User: The target is a bacterial protein containing a type IA DNA topoisomerase zinc finger domain. What site does this minibinder face?

Target: MKRKSNRGKVWNPRGTSGQVRCHCGCPAVLRSAEGICRTYRPGAKVYVCSGYPACDSFVMAHPGTLEPMGTLAPPGLRRLRYEAHQQFDQLHKSGLMTRREAYQWLSYTTQAPMSHAHIGHLGEYYCRVVIRESRKLLAQRTGAA

Starting binder: MSKRERERELSELESRVFRIHEEIDGEILSDPSLSQEEKDRQVRSLDRLEDQIEQIIEALKAA

The predicted pose of the binder on its target:
């Protein structure tokens, strides 16, 4: 009955009123990004841990639908997600593969269906996997090893 | 700027770049109501913004 762990993927069920929850157990609050993070989009919304500022975890909301763009992330995970995306983005920007192929690769690499193959859903483990495996592919292109 | 202030600014700028990537890949390119010409224009605009932010990130890391 034991299954492979769902490493780096966290089901973030809505609470009793449809609210998203932080990994720390507190409900998330949907609010203006003002005072939480700078954004280029006026009127941007974020899901912030209700324990802010002691728990500094948040994730942006999609414009229009206001669904969370991923799971709430503390600063360390936000930095890992940035690094993972920078390395992942180079897979298609370098010409190694197409953008479609890069997302197929991401889906395979993180064991996520295409509909959920987004770095914003990854925990620390899968962010590190993406960084490592992207670097390996890019290094093979340069012959660095 | 103190080390703590620099780290906070870097974290914010890195988060902005990540959000730009998510907008391109998650919103613009997948939007069926946008023509390919509109998608190309919006992506070019966001790519330019991302490049500007990355230059600031690199400058802060060098300080």

Model: The site combines arginine-rich loops with a helical surface bearing target Tyr82 and His85. The binder's first helix makes most of the contacts, supported by its second. Every structure and binding effect discussed here is computed rather than measured.

User: What does the binder substitution H21F do?

Model: H21F is predicted to impair binding. Binder His21, in the first helix, rests against target His85 and hydrogen-bonds to it. Phenylalanine cannot make that bond, which may be why the variant has no reliable pose.

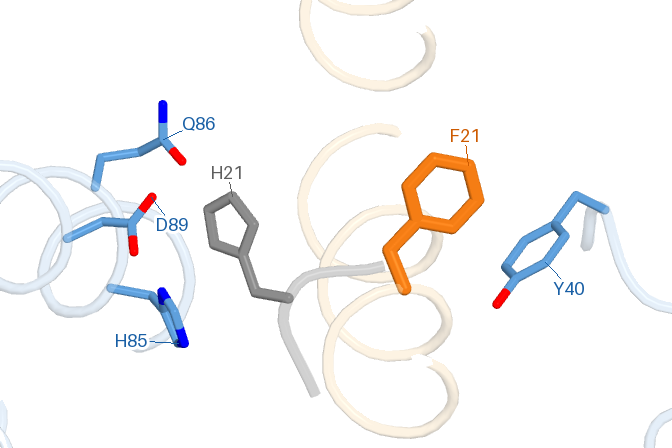
H21F is overlaid on the earlier pose near target His85, with the old side chain gray, the new one orange and target residues blue. Throughout, dashed lines are the polar contacts of just the one model drawn; the discussion ignores those that don't recur across predictions.

User: And R19D?

Model: R19D is expected to hurt. Binder Arg19 lies along target Cys37, Arg38 and Thr39, bonding to the backbone of that arginine. Aspartate may be too short to reach this loop, though its placement is uncertain.

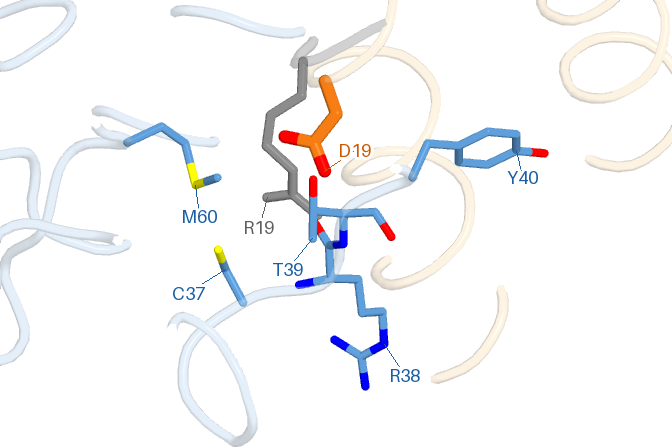
R19D is shown with target Cys37, Arg38 and Thr39.

User: What about S15D/E27S/L29Y?

Model: S15D/E27S/L29Y is predicted to bind more tightly and becomes the running best. Binder Ser15 only grazes target Arg78, whereas aspartate forms a salt bridge with it. Binder Ser27 and the loop residue Tyr29 keep their predecessors' contacts with target Pro63 and Arg99, respectively. The new charge pair is a plausible cause, but is not isolated.

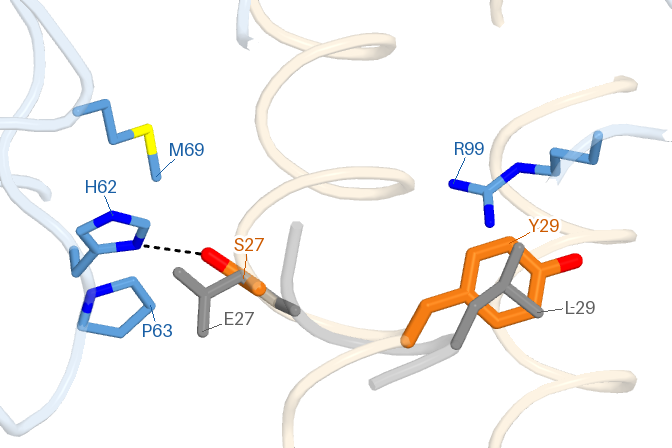
E27S/L29Y is shown with target Pro63 and Arg99.

User: How does E14Q/R16E fare?

Model: E14Q/R16E is predicted to improve binding and is carried forward. Binder Gln14 stays against target Tyr82 but gives up a salt bridge to target Arg79. Binder Glu16 hydrogen-bonds to target Thr39 and removes a positive charge beside target Arg38, which now pairs with binder Glu12. Binder Ile57 also gains contact with target Tyr82, while binder Arg19 loses its backbone bond. Relief of repulsion may outweigh the losses.

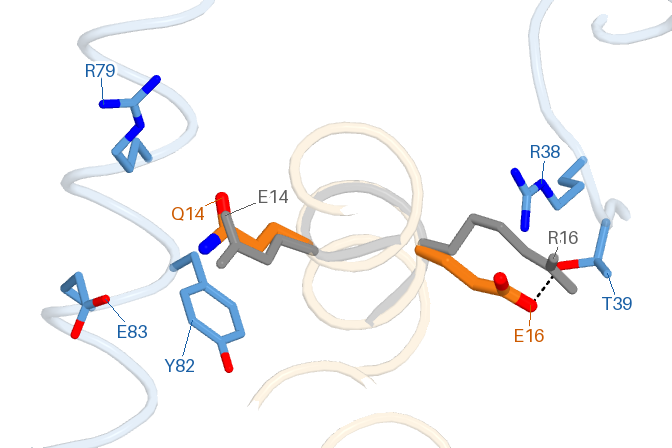
E14Q/R16E is shown with target Arg38, Thr39, Arg79 and Tyr82.

User: And Q14E/F18W/E22M?

Model: Q14E/F18W/E22M is expected to hurt badly. Binder Glu14 restores the bridge to target Arg79, and binder Met22 settles against target Met69 and His118. At binder position 18, tryptophan keeps target Ile119 and Gly120 but trades target Arg81 for His85. The larger ring may fit poorly, though the contacts give no clear explanation.

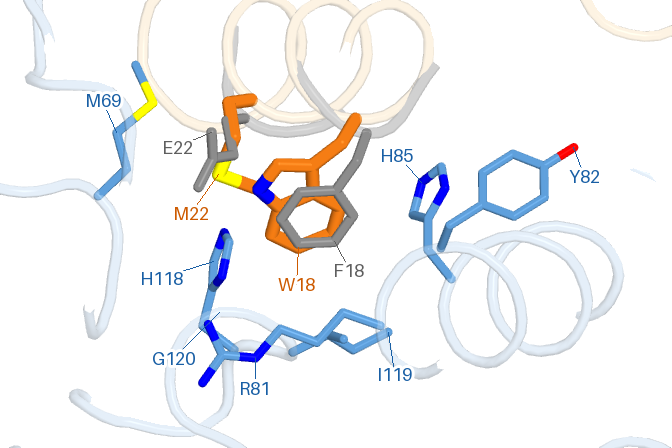
F18W/E22M is shown with target Met69, His85, His118 and Ile119.

User: What does E23Q do?

Model: E23Q is predicted to bind much more tightly, making it the running best. Glutamine still leans on target Arg41, but without glutamate's salt bridge. Binder Asp25 gains a hydrogen bond to target His85, while binder Glu12 loses its bridge to target Arg38. A neutral side chain may let the helix seat better, but these contacts do not readily explain so large a gain.

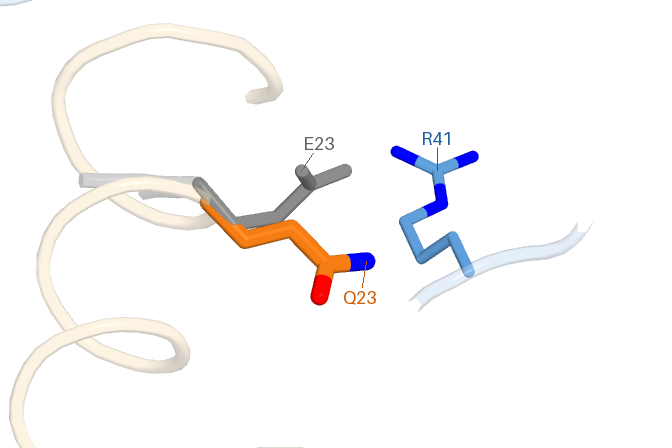
E23Q is shown with target Arg41.

User: And D25E?

Model: D25E is predicted to impair binding severely, leaving no dependable pose. Binder Asp25 hydrogen-bonds to target His85 and Tyr103 and pairs with target Arg99. Glutamate keeps the charge but adds a methylene group, suggesting that this network needs a precise reach.

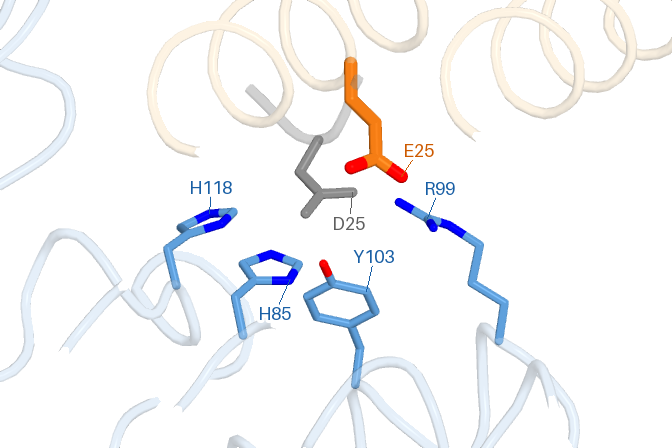
D25E is overlaid on the earlier pose near target His85, Arg99 and Tyr103.

User: What about F18H/H21Y/E50S?

Model: F18H/H21Y/E50S is predicted to bind far more weakly and cannot be placed reliably. It makes binder Phe18's ring more polar, enlarges binder His21 beside target His85 and Gln86, and removes binder Glu50's salt bridge to target Lys93. Any of these could matter.

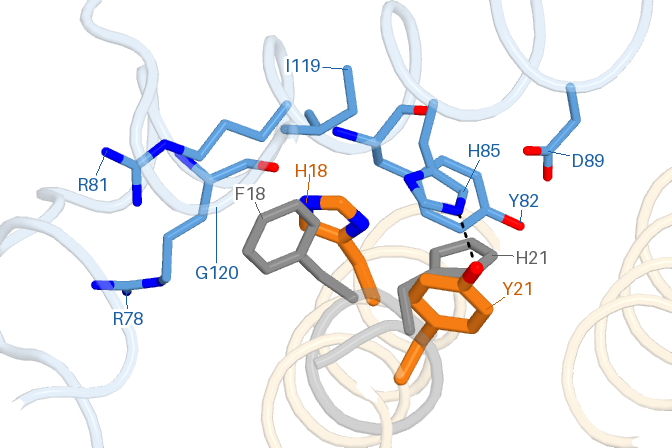
F18H/H21Y is shown with target Arg81, His85 and Ile119.

User: And E9A/D15L/V17I?

Model: E9A/D15L/V17I is expected to hurt greatly. In the running best, binder Glu9 pairs with target Arg38, binder Asp15 with target Arg78 and Arg79, and binder Val17 touches target Tyr82. The variant's pose is uncertain, but losing both acids plausibly weakens attraction to this basic surface.

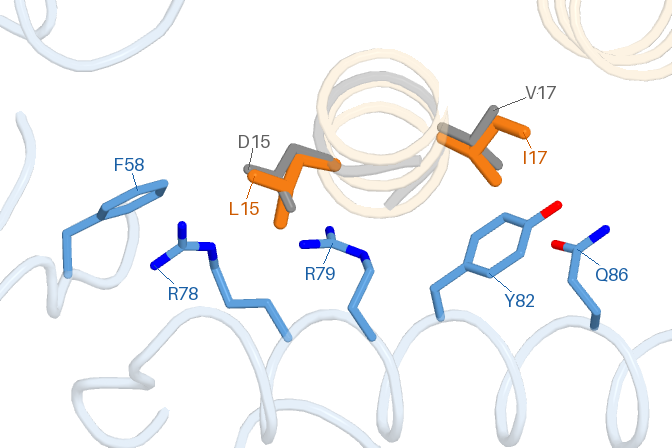
D15L/V17I is overlaid on the earlier pose near target Arg78, Arg79 and Tyr82.

User: How does Q14D/R19Y fare?

Model: Q14D/R19Y is predicted to impair binding sharply. The shorter binder Asp14 keeps target Tyr82 but loses the hydrogen bond to target Arg79. Binder Tyr19 meets target Met60 and Met69, abandoning arginine's bonds to target Thr39. The binder shifts, perhaps because those polar anchors are gone.

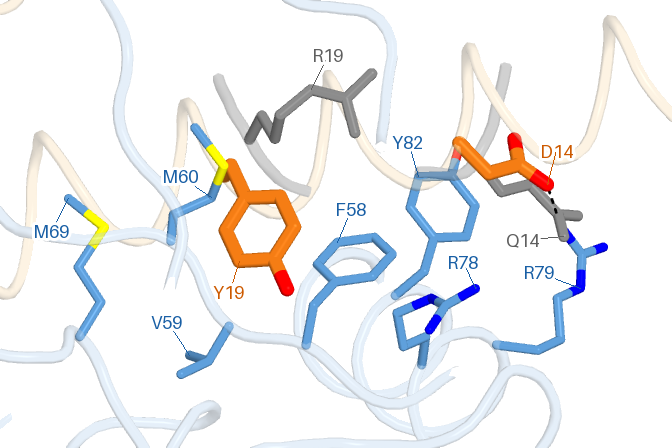
Q14D/R19Y is shown with target Met60, Met69, Arg79 and Tyr82.

User: And E9Y/R19L?

Model: E9Y/R19L is predicted to bind much more weakly. Binder Tyr9 finds no lasting partner to replace the bridge to target Arg38. Binder Leu19 nestles against target Cys37, Phe58 and Met60, but its side chain cannot hydrogen-bond to target Thr39. Hydrophobic contact apparently fails to repay the polar losses.

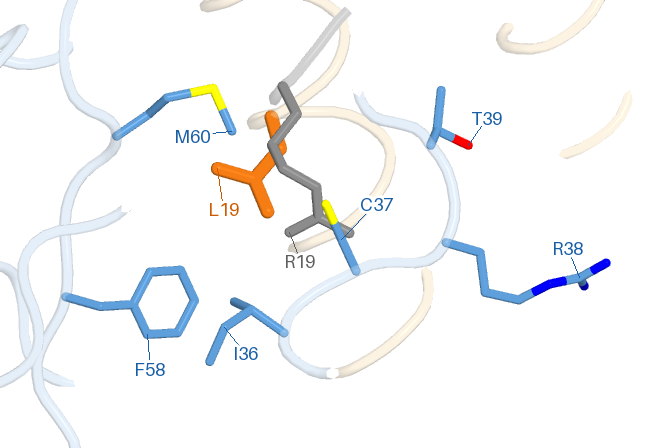
R19L is shown with target Cys37, Thr39, Phe58 and Met60.

User: What about V17M/S27Y/K61Y?

Model: V17M/S27Y/K61Y is expected to hurt substantially. Binder Met17 retains target Tyr82, but binder Tyr27 leaves target Pro63 and only brushes target Arg41. Binder Tyr61 loses lysine's faint contact with target Glu83. The added bulk may drive the accompanying shift, in which binder Phe18 parts from target His85.

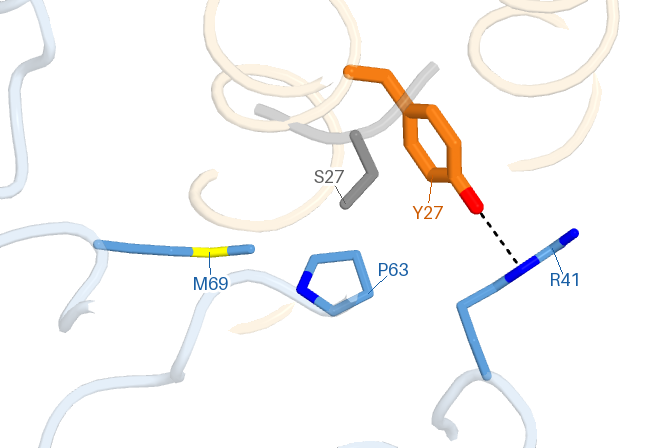
S27Y is shown with target Arg41 and Pro63.

User: And H21F/Y29A?

Model: With H21F/Y29A, the binder is predicted to bind far more weakly, and no convincing pose emerges. Phenylalanine cannot keep binder His21's hydrogen bond, now to target Gln86, while alanine removes the ring resting on target Arg99. This agrees with H21F alone, although both substitutions may contribute.

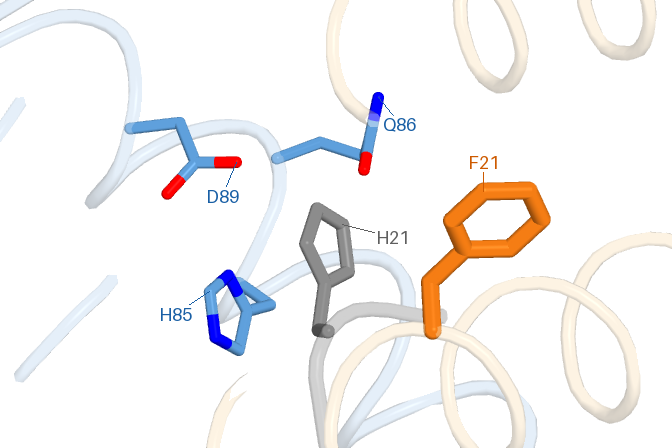
H21F is overlaid on the earlier pose near target His85 and Gln86.

User: What does D15W/E54V/I57M do?

Model: D15W/E54V/I57M is predicted to impair binding greatly. Tryptophan cannot form salt bridges with target Arg78 and Arg79, and valine cannot hydrogen-bond to target Tyr82 and Gln86. Methionine replaces binder Ile57, another partner of that tyrosine. Without a trustworthy pose, blaming the lost acids remains an inference.

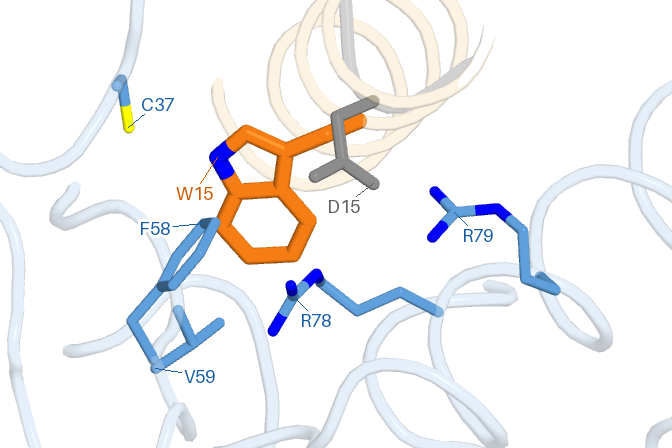
D15W is overlaid on the earlier pose near target Arg78 and Arg79.

User: And E12Y?

Model: E12Y is expected to hurt badly. Binder Glu12 touches target Arg38, whereas tyrosine reaches a largely hydrophobic patch including target Tyr40, Val46, Phe58 and Met60. The binder moves, and its Arg19 and His21 lose their hydrogen bonds to target Thr39 and Gln86, respectively. New local packing seems to come at the expense of the wider interface.

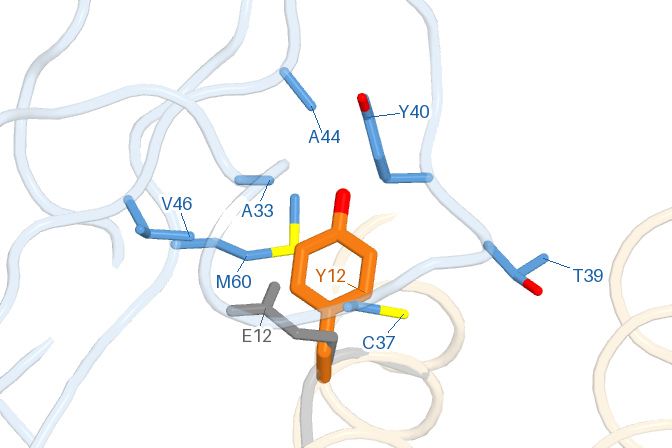
E12Y is shown near target Tyr40, Val46 and Met60, with the old binder overlaid on the new pose.

User: How about H21F/Q23E?

Model: H21F/Q23E is predicted to bind much more weakly, with its placement unresolved. It removes the hydrogen bond to target Gln86 and restores the acid beside target Arg41. The earlier single substitutions suggest that both changes are unfavorable.

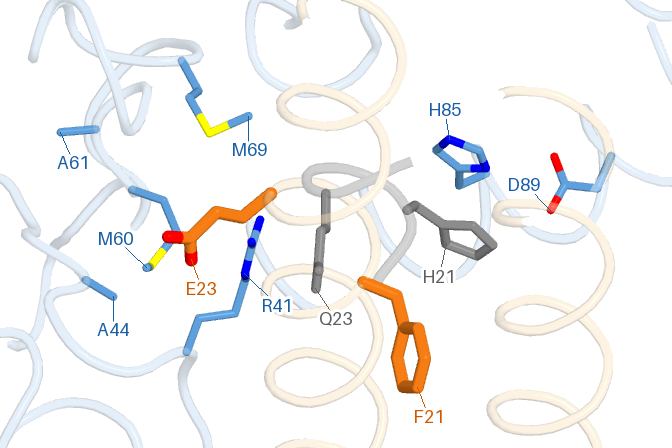
H21F/Q23E is overlaid on the earlier pose near target Arg41 and His85.

User: And E9K/D15P/S27I?

Model: E9K/D15P/S27I is predicted to impair binding severely and yields no credible pose. Lysine reverses the charge facing target Arg38. Proline removes the acid serving target Arg78 and Arg79 and may distort the helix, while isoleucine adds bulk beside target Pro63.

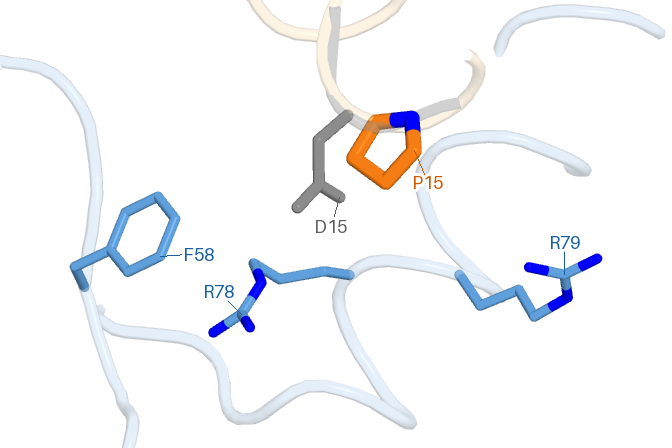
D15P is shown with target Phe58, Arg78 and Arg79.

User: What about Q14N/F18Y/E54D?

Model: Q14N/F18Y/E54D is expected to hurt greatly. Binder Asn14 loses target Arg79, and binder Asp54 only skims target Tyr82 and Gln86, probably because both side chains are shorter. Binder Tyr18 hydrogen-bonds to target Arg81 but leaves target His85, Ile119 and Gly120. Binder Arg19's bonds to target Thr39 and binder Asp25's bridge to target Arg99 also disappear.

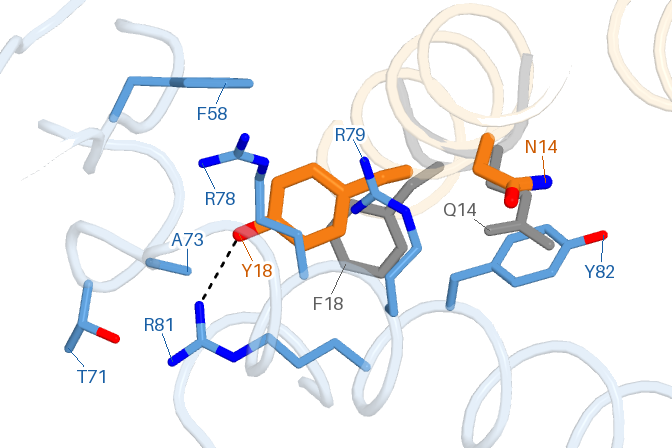
Q14N/F18Y is shown with target Arg78, Arg79, Arg81 and Tyr82.

User: Which design is best overall, and what does this target want?

Model: The best carries E14Q/S15D/R16E/E23Q/E27S/L29Y. It is predicted to bind far more tightly than the start, with a confidently modelled interface.

Final binder: MSKRERERELSELQDEVFRIHEQIDGSIYSDPSLSQEEKDRQVRSLDRLEDQIEQIIEALKAA

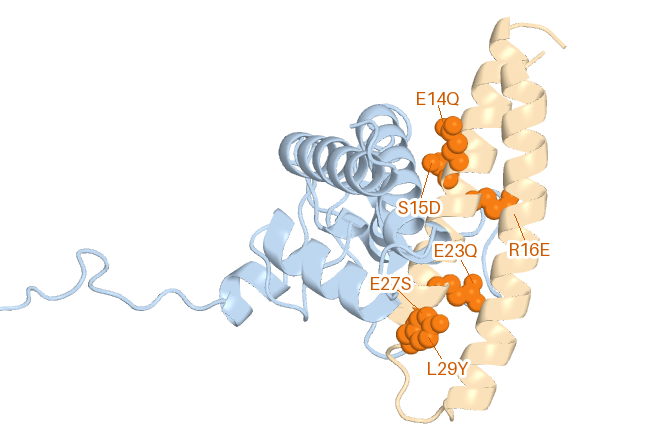
The final complex shows the target in pale blue, the binder in pale orange and the substituted side chains as orange spheres.

The predictions favor acids at binder positions 9 and 15, facing target arginines, and specifically aspartate at 25. More negative charge is not always preferred, since binder position 23 favors neutral glutamine. At the center, they favor binder His21 over phenylalanine, and binder Arg19, which both packs against the target loop and hydrogen-bonds to it.

Combined substitutions give less direct support for binder Phe18 against target Ile119 and Gly120, for binder Glu16 in place of arginine, and for binder Gln14 and Glu54, whose polar ends reach target Arg79 and Gln86. The favored design also keeps binder Val17 and Ile57 on target Tyr82, and a small residue beside target Pro63.

The predictions argue against replacing polar anchors with hydrophobic groups, altering their reach, or adding bulky rings that gain local contacts while displacing the helix.